# Mutations in a minibinder designed against a universal stress protein

The target was a universal stress protein from a Saprospiraceae bacterium.

Target sequence: MIHFNKILCPYDLSDYAEEAIKYAVKLSDKNTEIVLLNVIQLPYIIDPNGFTYYDLKVDELKNDFEKAMTEKVENLKVKFPNHNFSYSIEVGSNPADVVLNYQKKENFELIVIGSHGRKGISRLLMGSVAESIMRDADCPVLIIKSK

Starting minibinder sequence: DKDDRYIYAIIDARLINKDDPEDVEYIVLAIKSESKDLIEKIEKILEALLEKKEEYDGLEIEISIEPGEEIDEEDEEFFRELRRLVRRFLRRNR

Structure prediction before any mutation:
């Protein structure tokens, strides 16, 4: 029987991330863990002294995202009761690196990404984040790009 | 030693709605050339694309291989098997 143990869905609260989840569900069963990964991207700021200034609202942002992700996962459990969902929130300056490091750390077997396709924009503009993930991931990467 | 070389296949699929030509879904599957177990999982992924058939009545698939400096015999067999799988899949869904 063909089975994925763990599927990673980078999730940015967009409709395209939602479409990716539908594919992850189709590829999963009750023994598959589907993890929604939200990445909080830190702003990079250089002041006159050369120090990197962070917006110190990281904890406040995490709390807001925790509420949103908890609600999303609970809604998914209701909509797909025979599937296992969880979430994680990671912080970093490079979203692709955060996803790649998380995939390797947790040994995910598949990454399913939704990507925003803008009107009149070619497939080449799938996004540098998705491109970096597909080139460097240790597992297959499925990218869902819809209008 | 393959650790320093990345070789992968890109399956580039377009789901086409002939009743609404502007309604196109683009799907990219990027795969490293590592194991036959992966071929079976790829087939499951392709069949999930097929479940969208009632919304789309056209599926175009392109396969490209990201060139490495050298492709060994195991890699060649993997890509050959992948191409066979995609050709069978497309014949069933014309």
């Amino acid at each position: 029987m063909i089975h994925f143990n763990k599927i990673l869905c980078p999730y940015d609260l967009s409709d395209y991330a939602e479409e990716a989840i539908k594919y992850a569900v189709k590829l999963s069963d009750k023994n598959t863990e589907i993890v929604l990964l939200n990445v909080i991207q830190l702003p990079y700021i250089i002041d006159p002294n050369g120090f990197t200034y962070y917006d110190l609202k990281v904890d406040e942002l995490k709390n807001d995202f925790e509420k949103a992700m908890t609600e999303k996962v609970e809604n998914l459990k209701v909509k797909f009761p025979n599937h296992n969902f969880s979430y994680s929130i990671e912080v970093g300056s490079n979203p692709a690196d955060v996803v790649l490091n998380y995939q390797k750390k947790e040994n995910f077997e598949l990454i399913v990404i939704g990507s925003h396709g803008r009107k009149g924009i070619s497939r080449l503009l799938m996004g540098s984040v998705a491109e970096s993930i597909m080139r460097d991931a240790d597992c297959p990467v499925l990218i869902i790009k819809s209008k | 030693d393959k650790d320093d070389r990345y070789i992968y296949a890109i399956i580039d699929a377009r789901l086409i709605n002939k009743d609404d030509p502007e309604d196109v879904e683009y799907i990219v599957l990027a795969i490293k050339s590592e194991s036959k177990d992966l071929i079976e999982k790829i087939e499951k992924i392709l069949e999930a694309l097929l479940e969208k058939k009632e919304e789309y009545d056209g599926l175009e698939i392109e396969i490209s291989i990201e060139p490495g400096e050298e492709i060994d015999e195991e890699d060649e067999e993997f890509f050959r098997e992948l191409r066979r799988l995609v050709r069978r899949f497309l014949r069933r869904n014309r």

All structures and outcomes described here were computed, and no affinity was measured by experiment.

## L29A+E40L+K44R

The mutant L29A+E40L+K44R ranked worse than the starting design, which remained the incumbent. Binder L29, on the second strand, had rested against target L142, while E40 and K44, on the first helix, had met target I2 and L27. The mutant could not be docked reliably, so its contacts were unknown. Alanine may have left a gap beside L142, but the three effects could not be separated.

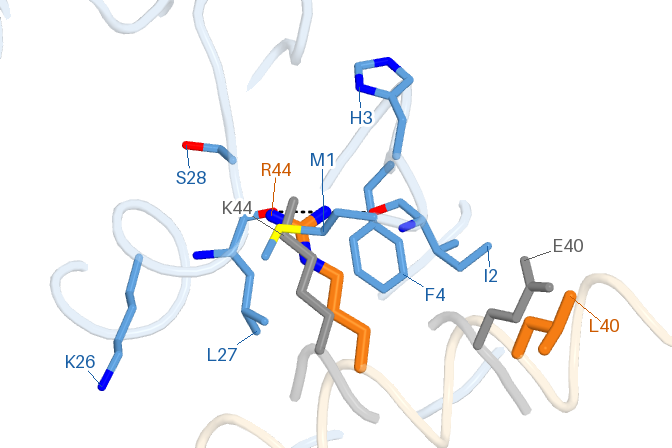
K44R and E40L near target I2, F4 and L27, with old side chains in gray, new ones in orange and target residues in blue. Only one of the repeated predictions is pictured each time, with dashes for its possible hydrogen bonds; a bond that most other predictions lack is treated as absent in the text.

## Y6Q+L29W

Y6Q+L29W was predicted to bind far worse than the incumbent. Binder Y6, in a loop, had made no lasting contact with the target, whereas L29 had touched target L142. No dependable complex emerged. With both a smaller and a larger residue now tried, position 29 appeared to need a close fit, although neither had been tested alone.

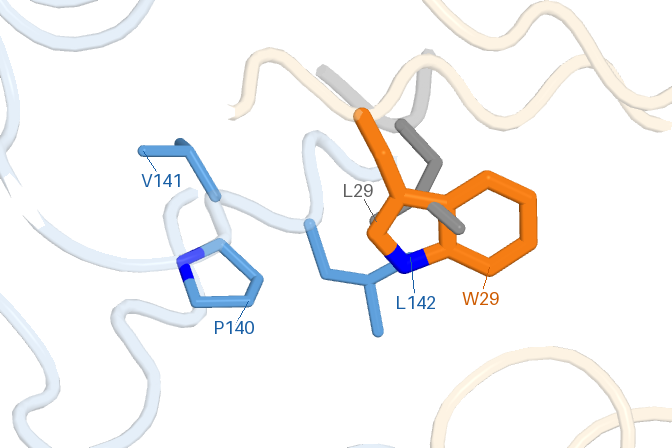
L29W beside target P140, V141 and L142.

## K32L

On its own, K32L came out behind in the prediction. The lysine, in a binder loop, had formed a hydrogen bond to the backbone of target A137. A leucine side chain cannot donate such a bond, which may explain both the setback and the mutant's uncertain placement.

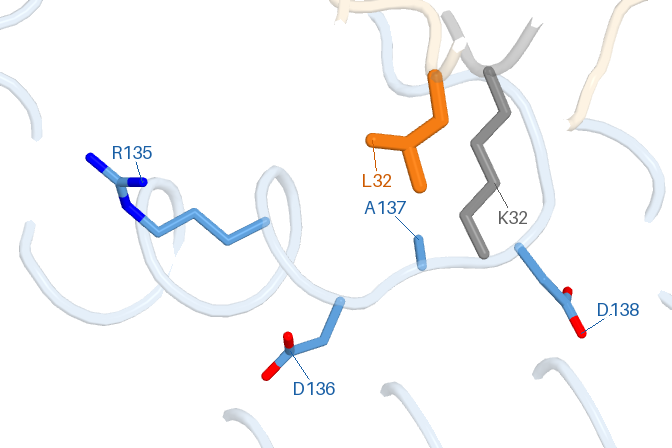
K32L next to target residues R135 to D138.

## I45F

The single mutation I45F was expected to reduce affinity greatly. From the binder's first helix, I45 had nestled against target L27 and L142. The phenylalanine mutant had no trustworthy binding mode, suggesting that a rigid ring fitted this hydrophobic patch poorly despite being nonpolar itself.

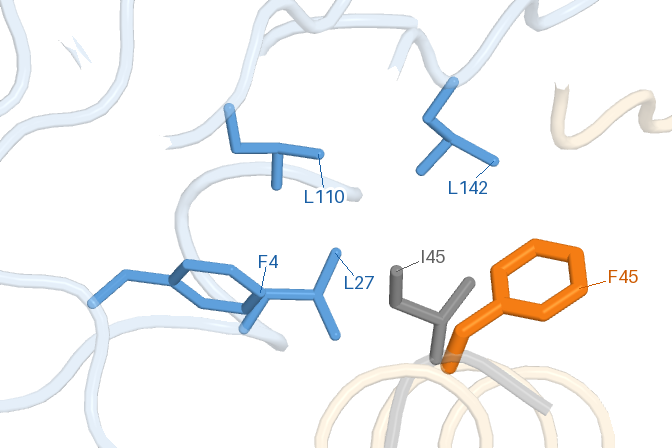
I45F among target F4, L27, L110 and L142.

## E25R+Y26W+L29V

E25R+Y26W+L29V ranked far worse. All three sites lay on the binder's second strand: E25 had hydrogen-bonded to target Y23, Y26 had paired with the backbone of target K145, and L29 had covered target L142. Arginine might have relieved the repulsion between binder E25 and target E19, but the mutant's position was too uncertain to show this. Once more, losing L29 accompanied a setback.

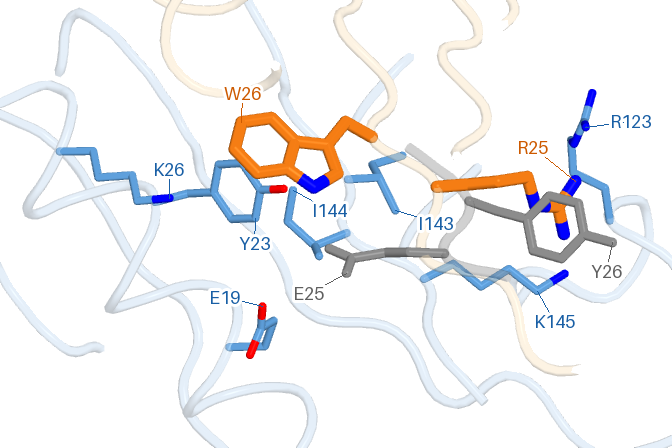
Y26W and E25R near target E19, Y23 and K145, with the mutant superimposed on the earlier design's pose.

## A30V+K44L

A30V+K44L came out ahead in the prediction and became the incumbent. Binder V30 kept alanine's contact with target M134 and its backbone hydrogen bond to target V141. On the helix, L44 touched target L27, as lysine had, and also reached target F4, although binder I45 lost contact with target L142.

Valine favors strands, and leucine suits nonpolar neighbors better than lysine does. Either property could have produced the gain.

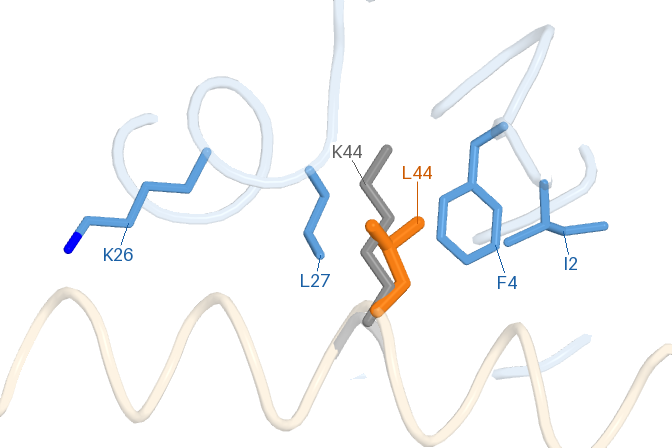
K44L near target I2, F4, K26 and L27.

## D12I

D12I was predicted to bind far better, and it was carried forward. The aspartate, on the binder's first strand, had formed a salt bridge with target R123, whereas isoleucine made no persistent target contact. Elsewhere, binder R5 gained a salt bridge to target D136, binder V28 exchanged its side-chain contact with target I143 for one with M126, and binder L44 left target F4.

These shifts did not readily explain so large a gain. Isoleucine suits a strand much better than aspartate and may have steadied the binder's fold.

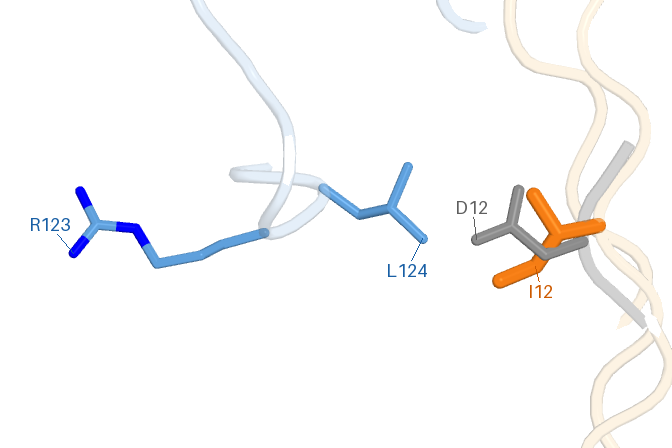
D12I beside target R123 and L124.

## L29E+I45L

With L29E+I45L, the design fell far behind the incumbent in the prediction. Both binder positions had belonged to the hydrophobic cluster around target L27 and L142, and the mutant could not be placed with any certainty. Burying glutamate there would probably be costly, while leucine branches differently from isoleucine and may have fitted less well.

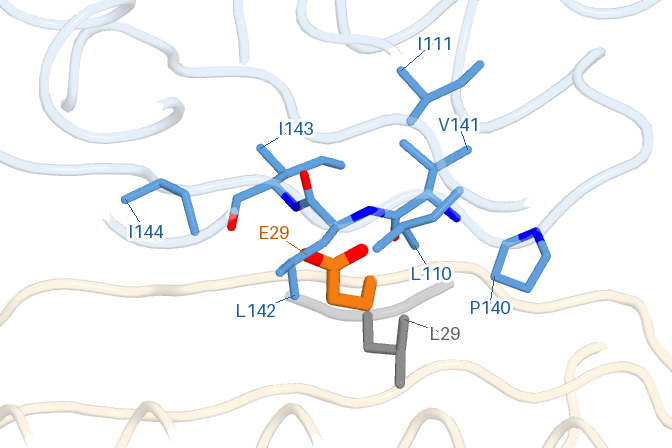
L29E near target L110, P140 and L142, with the mutant overlaid on the earlier design's pose.

## I27A+K41Q

I27A+K41Q was expected to reduce affinity. Binder I27, on the second strand, had spanned target Y23, L142 and I144, but alanine reached only Y23. On the helix, K41 had touched target I2 and F4, and glutamine retained only F4. Binder E25 gained contacts with target E19, Y23 and I144, while binder R5 lost its salt bridge. Thinner nonpolar packing at either mutated site could have accounted for the result.

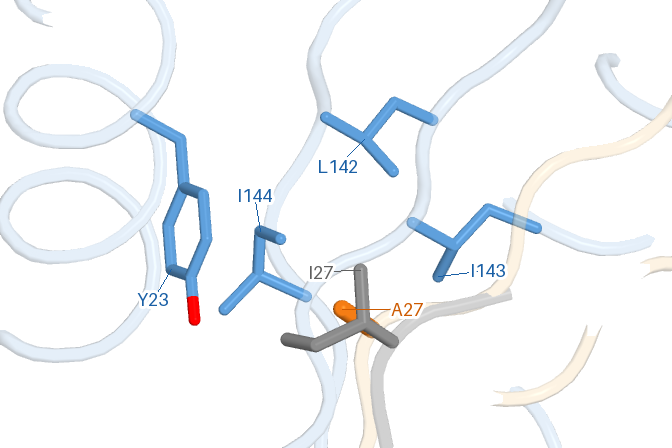
I27A facing target Y23, L142 and I144.

## E25I+L44I+L49I

The triple mutant E25I+L44I+L49I ranked far worse. Binder I25 no longer set a negative charge beside target E19, but it merely grazed target K145. On the helix, I44 touched target I2 as leucine had, while I49 kept little of leucine's contact with target Y23. Binder R5 and D37 lost contacts, I45 gained target F4, and K32 moved its hydrogen bond from target M134 to A137.

Two additional β-branched residues may have strained the helix, though the contacts alone did not explain the size of the drop.

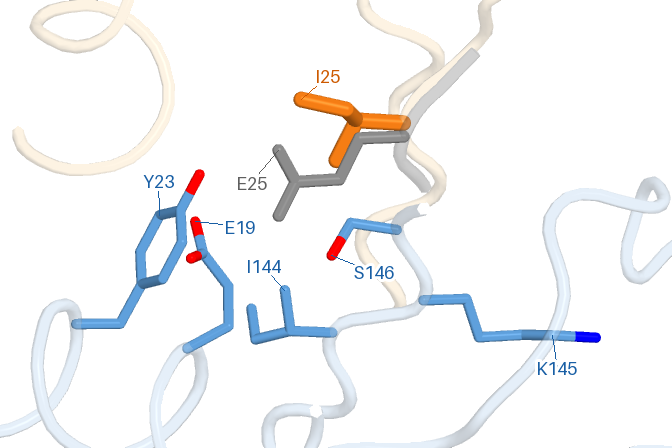
E25I near target E19, Y23 and K145.

## I27V+S64E+L90R

I27V+S64E+L90R was expected to enhance affinity and replaced the incumbent. Although smaller than isoleucine, binder V27 still reached target Y23, L142 and I144. Its neighbor E25 gained contacts with target E19 and Y23, including a hydrogen bond to the latter, while binder L49 lost Y23.

Positions 64, on the binder's third strand, and 90, on its second helix, stayed clear of the target before and after. The benefit could have come from a better fit near Y23 or from effects of the new charges on the binder itself.

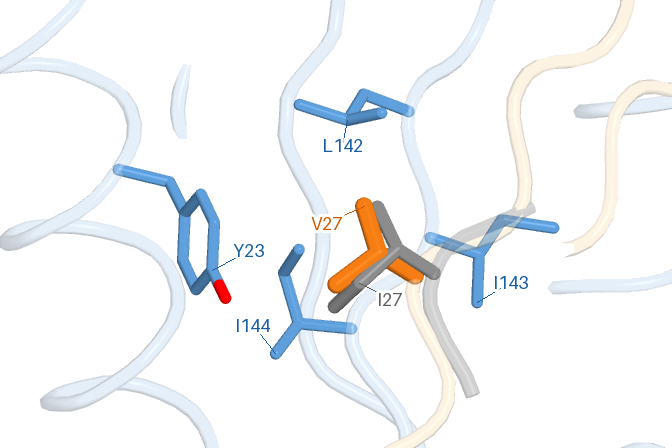
I27V against target Y23, L142 and I144.

## I12M+V30L+E51D

I12M+V30L+E51D was predicted to bind worse. Binder position 12 remained out of contact, and L30 preserved valine's interactions with target M134 and V141. Shortening E51 to aspartate, on the first helix, removed only a marginal contact with target K26. With so little changed at the interface, the cause was unclear, but replacing two β-branched residues may have weakened the binder's sheet.

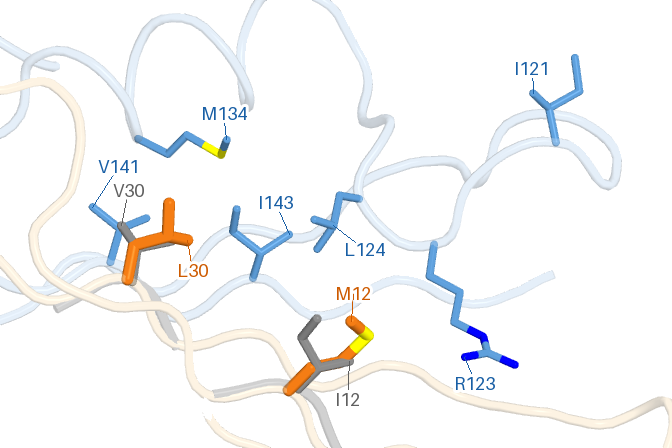
V30L and I12M with target R123, L124, M134 and V141.

## R5K+V27I+V28D

The combination R5K+V27I+V28D came out behind in the prediction. Binder K5 touched target D138, where arginine had only brushed D136, and the restored I27 met the same target residues as valine. Binder D28 kept the backbone bond to target I143 and added a salt bridge to target K145, while binder E25 lost its packing against target E19.

The new salt bridge was therefore not enough. Aspartate's poor fit in a strand, or the reversal of I27V, may have outweighed it.

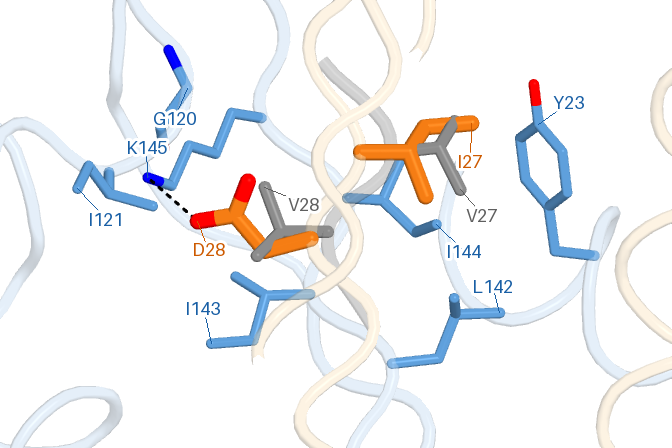
V27I and V28D near target Y23, L142, I143 and K145.

## D4I+R5Q

D4I+R5Q ranked about level with the incumbent, which was retained. In this binder loop, D4 had made no regular contact and R5 had only skimmed target D136. Neither replacement engaged the target, suggesting that the loop contributed little to this interface.

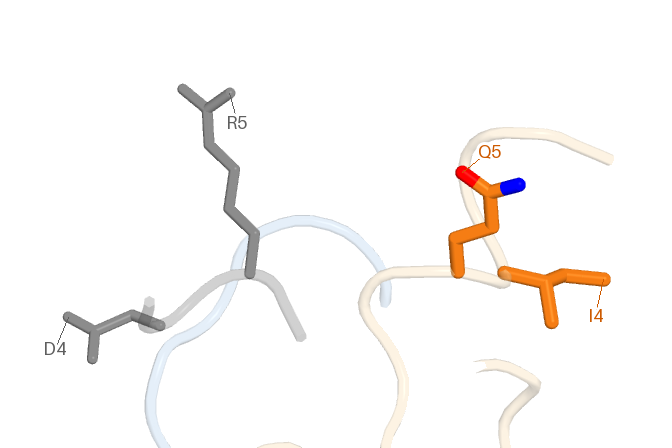
R5Q and D4I, with the old binder superimposed on the new pose and no target residue near enough to draw.

## R5L+K41H+A48K

For R5L+K41H+A48K, the prediction was weaker binding. Binder L5, like arginine, only skimmed target D136. Binder H41 kept target F4 and formed a hydrogen bond to the backbone of target H3, but it lost lysine's contact with target I2 and its salt bridge to target E109. Binder K48 touched target K26 as alanine had, and binder Y26 gained target I121.

The lost salt bridge and the two adjacent lysines were both plausible causes.

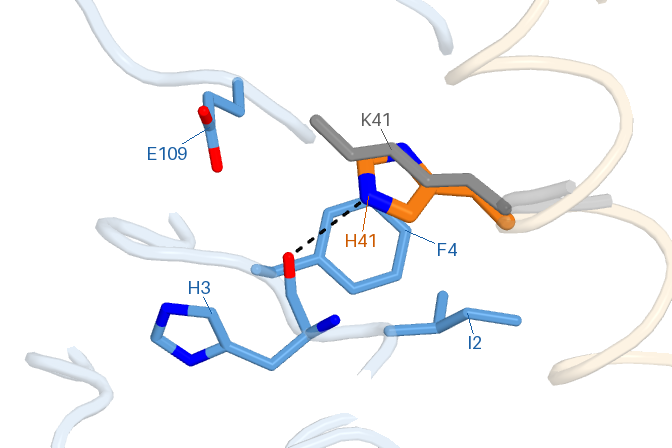
K41H among target I2, H3, F4 and E109.

## Y26E

Y26E left predicted affinity essentially unchanged and was not adopted. Binder Y26 had hydrogen-bonded to the backbone of target G120 and paired, backbone to backbone, with target K145. Glutamate lost the first bond, kept the second, and both lay against K145 and formed a salt bridge with it. Binder L49 regained target Y23, while L44 lost target I2. The exchanges apparently balanced, with the strand pairing intact.

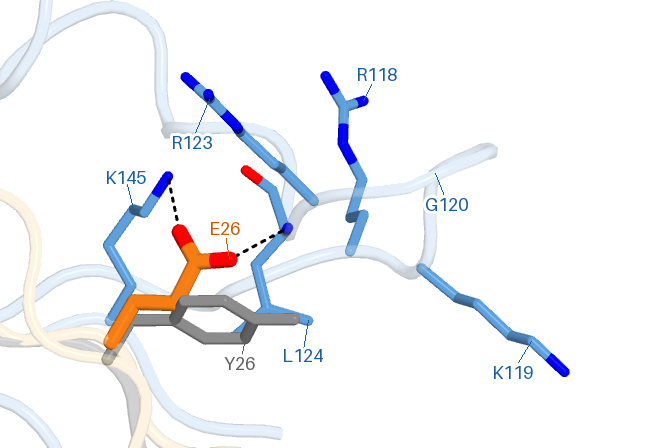
Y26E near target G120, R123 and K145.

## L15M+E25Y+V27M

L15M+E25Y+V27M drew level in the prediction, so the incumbent stayed. On the binder's first strand, M15 lost leucine's faint contact with target Y23. Binder Y25 replaced repulsion from target E19 with a hydrogen bond but gave up glutamate's bonds to target Y23 and S146. Binder M27 held target L142 and I144 while losing Y23.

Binder D23, I45 and A48 gained contacts, whereas K52 lost its bond to target Y23 and E55 its salt bridge to target K26. Gains and losses seemed to cancel.

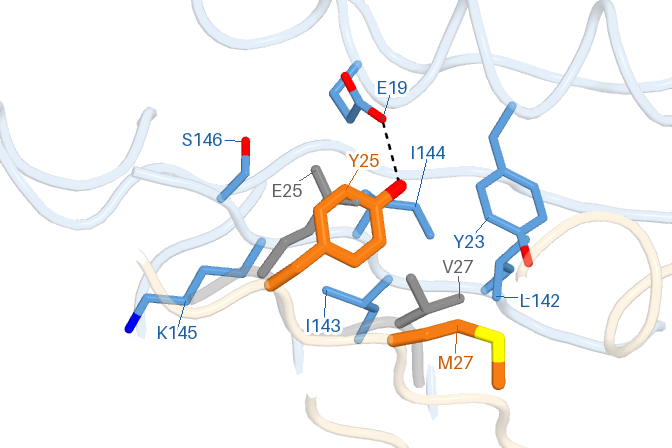
E25Y and V27M near target E19, Y23, L142 and I144.

## The final design

The best design carried D12I+I27V+A30V+K44L+S64E+L90R. It ranked far better than the start, and its interface was modelled with confidence.

Final minibinder sequence: DKDDRYIYAIIIARLINKDDPEDVEYVVLVIKSESKDLIEKIELILEALLEKKEEYDGLEIEIEIEPGEEIDEEDEEFFRELRRLVRRFRRRNR

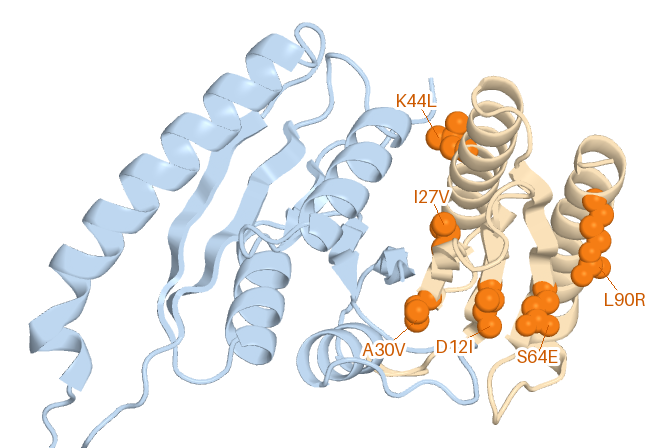
The final complex, with the target in pale blue, the binder in pale orange and side chains that differ from the start as orange spheres.

## What the predictions favored

The predictions favored a binder that extended the target's sheet, with binder positions 26, 28 and 30 bonding to the backbones of target K145, I143 and V141. Along this strand, the best design used medium-sized nonpolar residues: V27 against target Y23, L142 and I144, L29 against L142, and V30 against M134. Every mutant lacking L29 fared worse, though each carried other mutations. Positions 25 and 26 were more tolerant, accepting tyrosine and glutamate respectively.

The binder's first helix covered target I2, F4 and L27 with the aliphatic L44 and I45, helped by the long side chains of E40 and K41. Around this patch, binder K41, K52 and E55 paired with the opposite charges of target E109, E19 and K26, while loop residue K32 bonded to the target backbone at M134, R135 and A137. The clearest single gain came from isoleucine at binder position 12, which made no lasting target contact.

The predictions argued most directly against phenylalanine at binder position 45, leucine at 32 and aspartate at 12. Less certainly, since these came in combinations, they disfavored alanine at 27, acidic residues at 28 or 29, and replacing K41. Overall, they favored close aliphatic packing and strand-forming residues over added bulk or an extra salt bridge.